Mutating a nanobody against an endonuclease/exonuclease/phosphatase domain-containing protein from Acereae

Target sequence: MKTLVWNVRGFGNTRAFQVLLRLKQKHNPDLLFLVETKTDHVHMENVRVKLGFVSTLVVDSIERNGGLCLFWSSQVDINLFSFSQYHIDIQVSSHRDLLWRFTRFLWSSGGGSTASWIDIVTST

Starting nanobody, numbered sequentially along the chain: QVQLVESGGGLVQAGDSLRLACAASGITASGYVIGWFRQAPGKEREYIARIYGGVYFTYYADSVKGRYTISRDNAKNTAYLQMNSLKPEDTANYYCAAGQQLNRLRKPSDYAYWGQGTQVTVSS

Predicted starting complex, target first:
Amino acid sequence: MKTLVWNVRGFGNTRAFQVLLRLKQKHNPDLLFLVETKTDHVHMENVRVKLGFVSTLVVDSIERNGGLCLFWSSQVDINLFSFSQYHIDIQVSSHRDLLWRFTRFLWSSGGGSTASWIDIVTST
Amino acid sequence: QVQLVESGGGLVQAGDSLRLACAASGITASGYVIGWFRQAPGKEREYIARIYGGVYFTYYADSVKGRYTISRDNAKNTAYLQMNSLKPEDTANYYCAAGQQLNRLRKPSDYAYWGQGTQVTVSS
């Protein structure tokens, strides 16, 4: 199972989408987790369709702060245990793999971070 | 008193589209998972799609993925199932159901409230 994590820092333009397309084509991930989307589920549902993922979980941003989005392929199944503005806690299963608990916390580097994004890859 | 009322079923030709609605009363649908099931004659109820009202969180069964889209309108307390490219094998009685848990949502027994169903018949 391959998981891609991307801190997109705003999903408001075509450049971010084109980068995401390239990442999907290059890595073909089973899970794609976006943080700091700064948008809502209406926008991310359109993105899901364009990327060809079968399902999504979206935590809307509040006043353009935060925003989490998880996309997944038909190869995995998702059970949601908890969520907030700052985290997602899910169980992931597949036909080939054992059940796996996946918990991700978003932390803010609001103390002056200029980093564009953090790529966190969790091995199964 | 909780009621779920399905509407929008009917007789259509293969390749046509239909939109089912699940109108809720007695609950605030945004606090519940709304699931769609279907039952063809002589078969058990098949879990086909779900949407959660609190966070945007969807699922589609393989038999309908890419052809069906679930959505919600919280202002109308209603969930919708858009069904495209209908096939004769989609002929069934379609039920909506409401449940409060966020995991283990694949069985009819996982849902507390049920509609009476709406018939969809797809002729070849």

Every structure and binding outcome here comes from prediction, and none has been measured.

The nanobody's T58, in CDR2, shares a backbone hydrogen bond with target T56. How would you characterise the outcome of T58→V? Predicted binding improves, and this variant becomes the parent sequence, on which further mutations are made. Valine keeps the bond. Nanobody Y60 gains contact with target R48 and a backbone bond to V54, while nanobody Y52 leaves target F83. Replacing a hydroxyl with a methyl may help this stretch settle along the target's strand.

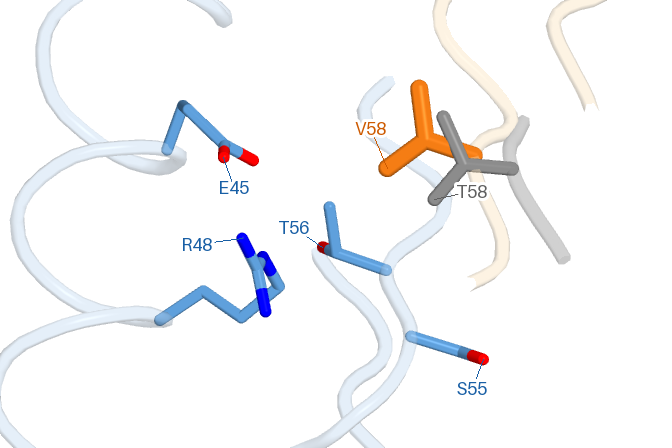
T58→V beside target E45, R48, S55 and T56, with the old side chain gray, the new one orange and target residues blue. In every panel, a dashed line is a polar contact in that particular model; the text goes by what most predictions agree on, which may be fewer bonds.

Nanobody V55, also in CDR2, rests against target V59 and F83. Should you expect V55→I to boost binding? No, the prediction is essentially unchanged, so valine stays. Isoleucine keeps F83 and trades V59 for target L57, apparently an even hydrophobic exchange.

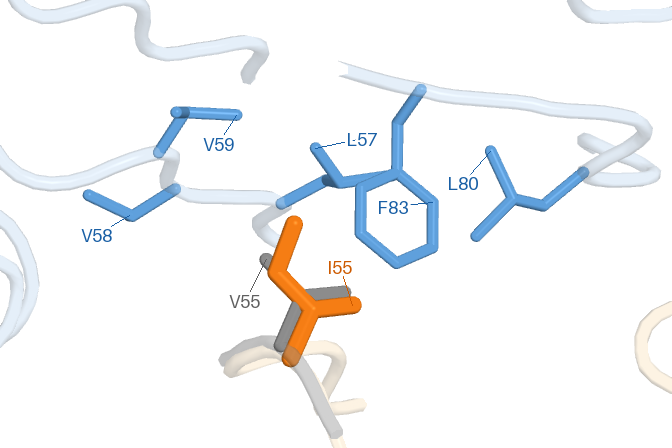
V55→I near target L57, V59 and F83.

The ring of nanobody F57, in CDR2, lies against target L57, W72 and L80. Can F57→V out-bind the parent sequence? No, it is predicted to fall short. Valine reaches only L57, although nanobody V58 gains a backbone hydrogen bond to target S55. A short, branched side chain seems a poor fit for this hydrophobic patch.

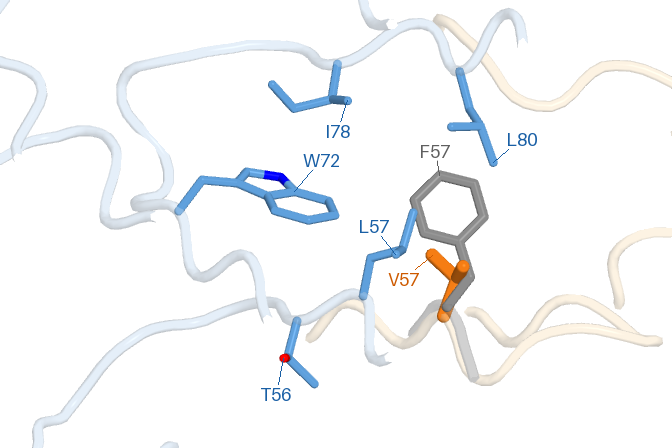
F57→V near target L57, W72 and L80.

Nanobody V58 holds target T56 through its backbone. Does V58→Y help, hurt or make no difference? It hurts predicted binding badly. The complex can no longer be modelled reliably, so no new contacts can be described. A large ring may not fit where the backbones run so close.

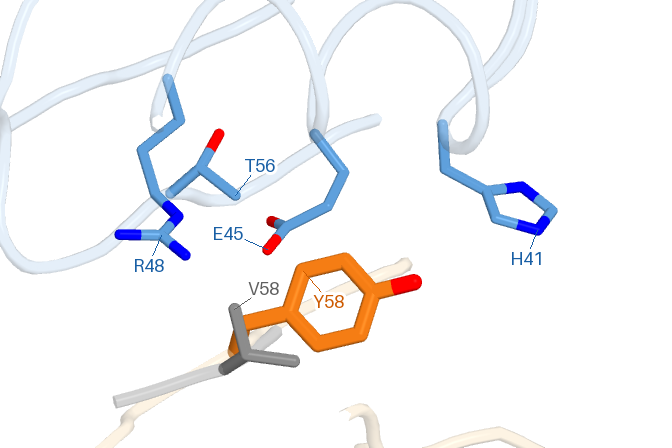
V58→Y near target H41, E45, R48 and T56.

Should you prioritize F57→Y, given the nanobody phenylalanine's contacts with target L57, W72 and L80? There is no particular reason to, as computed binding holds level and F57 stays. Tyrosine meets the same residues, suggesting that the ring fits equally well and the hydroxyl adds little.

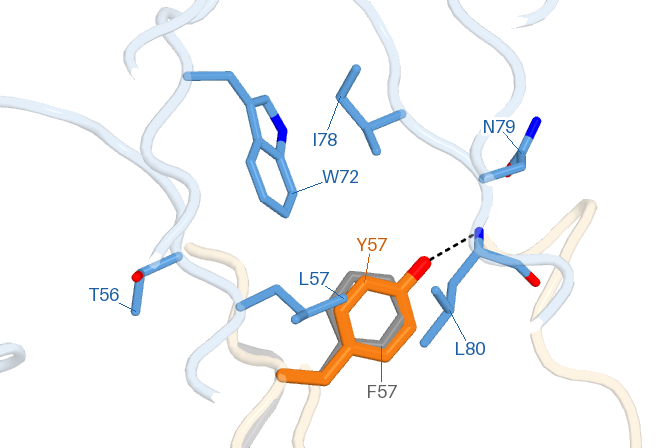
F57→Y near target L57, W72 and L80.

Nanobody G54, in CDR2, has no lasting contact with the target. Is there any binding benefit from G54→K? Yes, a benefit is predicted, and K54 joins the parent sequence. The lysine only grazes target F83, but in CDR3, L102 gains a backbone hydrogen bond to target L80, and N103 meets target F81. The lysine's own contact hardly explains the gain, which may come from a change in loop shape.

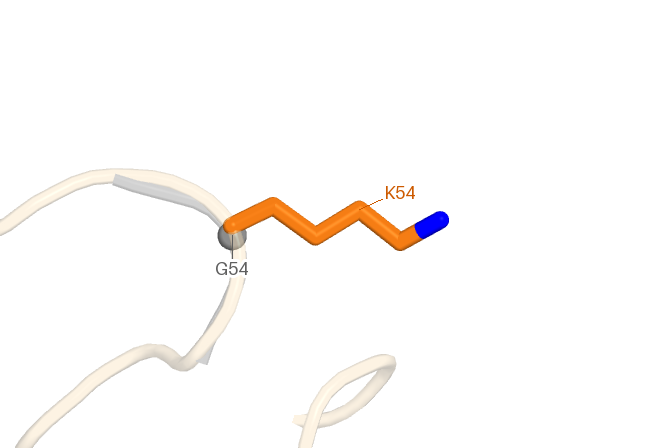
G54→K, with no target residue close enough to be drawn.

With K54 in place, nanobody V55 touches target L57, V59 and F83. How would you characterise V55→I now? Modelled binding is about the same, and valine is retained. Isoleucine keeps L57 and F83 but loses V59, while nanobody Y52 returns to F83. These small shifts probably cancel.

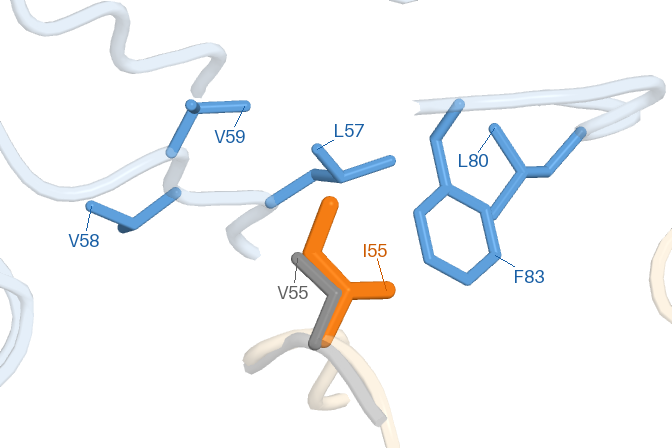
V55→I in the K54 nanobody, near target L57, V59 and F83.

Should you expect a boost from V55→Y, at that same site against target L57, V59 and F83? No, expect a steep decline. The prediction yields no trustworthy arrangement of the two proteins. A space that accepts valine or isoleucine may be too tight for a rigid ring with a polar tip.

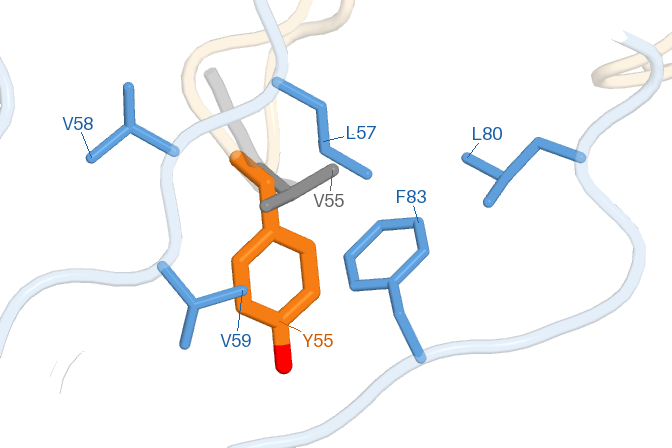
V55→Y near target L57, V59 and F83.

Nanobody Y56, in CDR2, touches target H41, E45, T56 and V58, with a hydrogen bond to E45 and a backbone bond to V58. Can Y56→W out-bind the parent sequence? No, the two tie in the prediction, and tyrosine remains. Tryptophan keeps everything except the T56 contact. It too offers an aromatic face and a hydrogen-bond donor, which probably makes it a workable substitute.

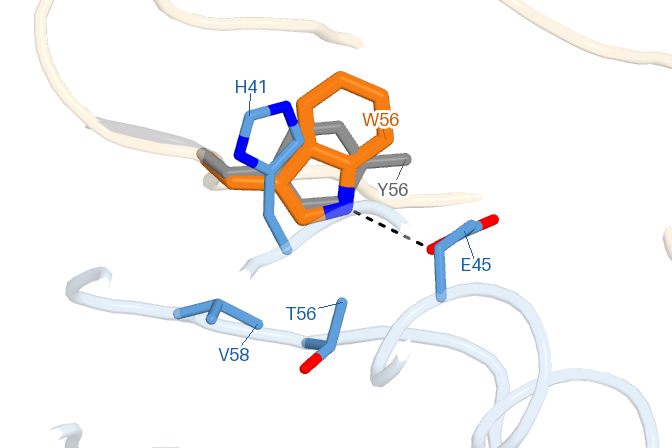
Y56→W near target H41, E45, T56 and V58.

Nanobody Y59, in CDR2, only brushes target V54 and S55. Is Y59→G helpful, harmful or neutral? It is predicted to help, and this step puts G59 into the parent sequence. Glycine's contact is just as faint, but R104 in CDR3 now lies against target D77 and makes backbone hydrogen bonds to I78 and N79. Nanobody V55, N103 and R106 lose their packing with target V59, F81 and D77, respectively. Removing the ring may let CDR3 sit better along the target's strand.

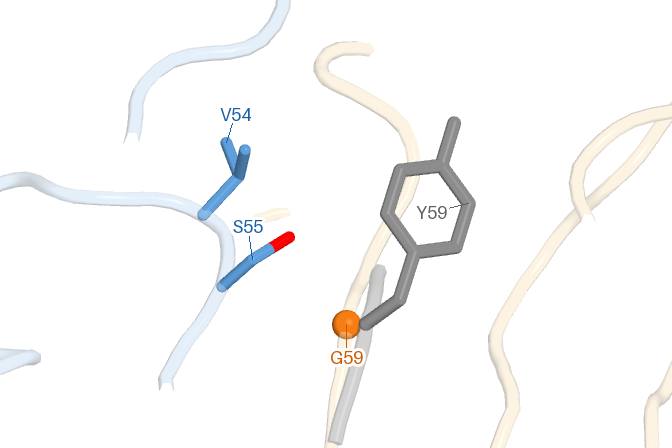
Y59→G near target V54 and S55.

Nanobody V55 now leans only on target F83. Should you prioritize V55→I in this setting? Nothing argues for it, since expected binding barely moves and valine stays. Isoleucine adds target V58 and V59, but the extra contact brings no evident advantage.

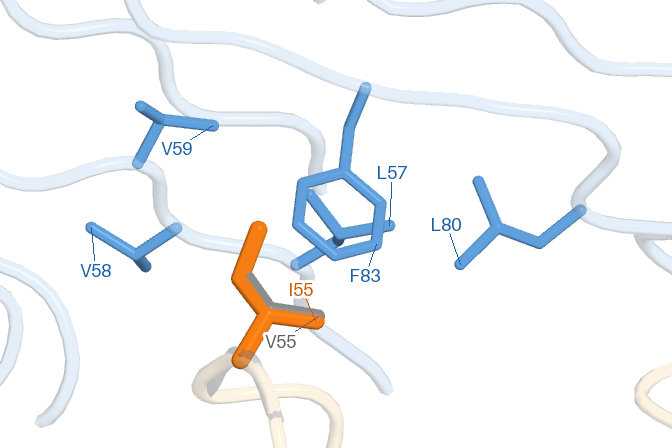
V55→I in the G59 nanobody, near target V58, V59 and F83.

Nanobody Y56 still sits among target H41, E45, T56 and V58, hydrogen-bonded to the acidic E45. Is there any benefit from Y56→R? None is predicted, and it is a severe liability. Arginine forms a salt bridge with E45 and keeps H41 and V58, but loses T56. Nanobody V55 gains target L57, while R104 and R106 in CDR3 lose hydrogen bonds to the backbone of target I78 and V76. Pairing charges apparently cannot replace an aromatic face here.

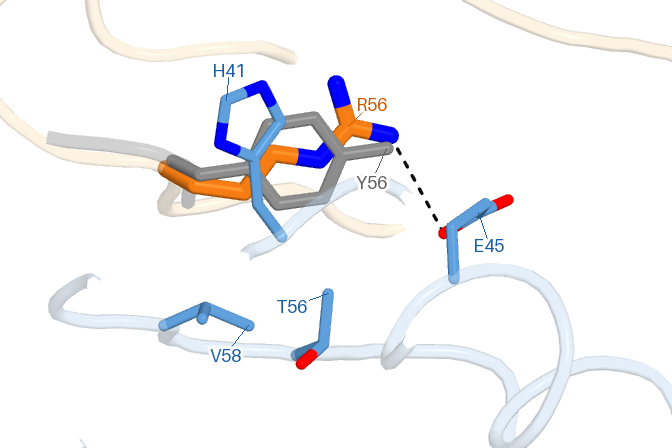
Y56→R near target H41, E45, T56 and V58.

How would you characterise F57→T, which replaces the nanobody's ring against target L57, W72 and L80? Predicted binding is impaired. Threonine hydrogen-bonds to the backbone of target T56 and keeps L57, which nanobody V55 also meets, but it misses W72 and L80. Nanobody R104 and R106 lose hydrogen bonds to target N79 and V76. Like valine, threonine branches next to the backbone, a shape that may suit this site poorly.

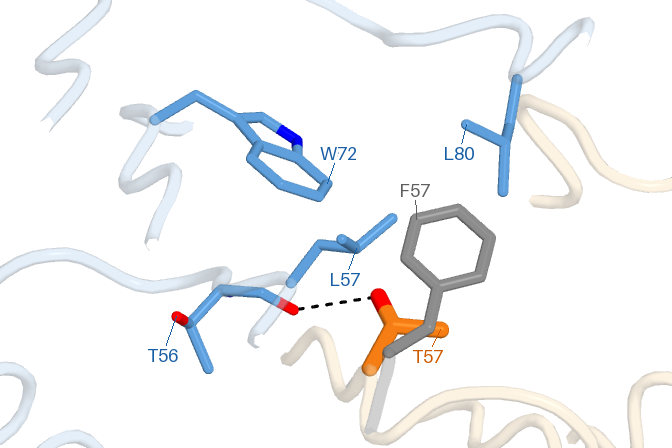
F57→T near target T56, L57, W72 and L80.

Nanobody V58 retains its backbone bond to target T56. Should you expect V58→H to boost binding? No, a decline is predicted. The bond survives and nanobody V55 gains target L57, so the contacts do not explain the drop. Together with the tyrosine result, it suggests that rings fit badly here.

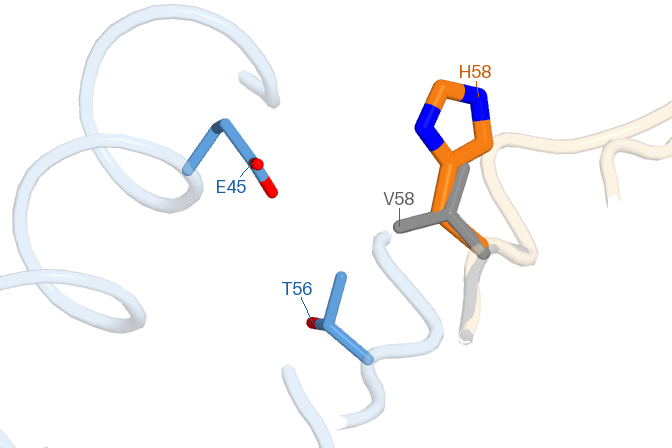
V58→H near target E45 and T56.

Can F57→G out-bind the parent sequence, removing the nanobody side chain that meets target L57, W72 and L80? No, it is modelled as roughly a tie, and F57 stays. Glycine only skims target T56 and L57, but nanobody Y52 moves onto L57, and Q101 touches target L80 and takes over its backbone bond from L102. Nanobody Y56 loses target T56, and K65 loses its bond to target G52. Neighbours seem to compensate in a way they do not with valine or threonine.

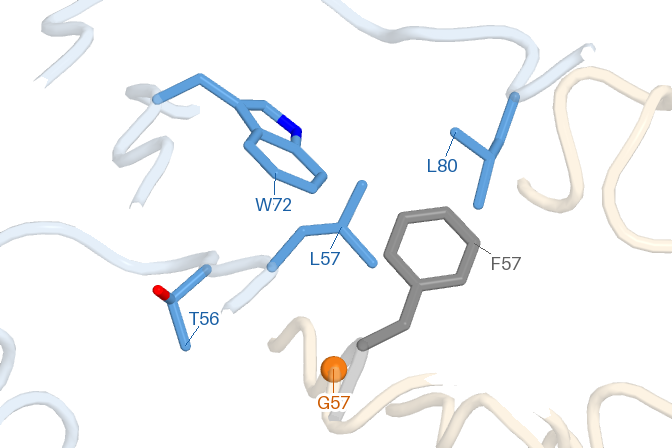
F57→G near target T56, L57, W72 and L80.

Nanobody K54 makes only glancing contact with target F83. Does K54→R help, hurt or leave things level? It is neutral in the prediction, so lysine is kept. Arginine touches F83 just as lightly, and nanobody F57 gains target I78. The two long, positive side chains appear interchangeable here.

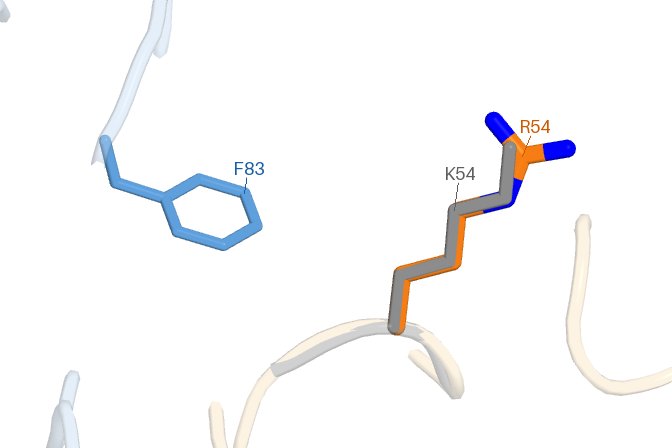
K54→R near target F83.

The best design carries G54→K, T58→V and Y59→G. It is predicted to bind far better than the starting nanobody, and its interface is modelled with confidence.

Final sequence: QVQLVESGGGLVQAGDSLRLACAASGITASGYVIGWFRQAPGKEREYIARIYGKVYFVGYADSVKGRYTISRDNAKNTAYLQMNSLKPEDTANYYCAAGQQLNRLRKPSDYAYWGQGTQVTVSS

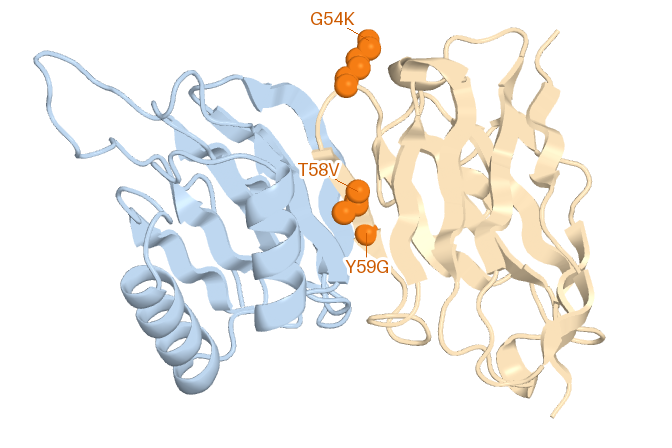
The whole final complex, with the target pale blue, the nanobody pale orange and side chains that differ from the start as orange spheres.

The predictions favor a binder that pairs its backbone with the target's strands. Nanobody Y56, V58 and Y60 bond to target V58, T56 and V54, while L102 and R104 bond to target L80 and I78. Nanobody R106 adds a salt bridge with target D77.

Among the binder's side chains, they favor an aromatic hydrogen-bond donor, tyrosine or tryptophan, at 56 against target H41 and E45. Position 55 suits valine or isoleucine against target F83, and 58 suits compact, nonpolar valine. At 57, phenylalanine or tyrosine covers target L57, W72 and L80, though glycine is tolerated as neighbours rearrange. Lysine or arginine at 54 and glycine at 59 are favored despite scant contact, probably through indirect effects. The predictions argue against tyrosine at 55, arginine at 56, valine or threonine at 57, and tyrosine or histidine at 58.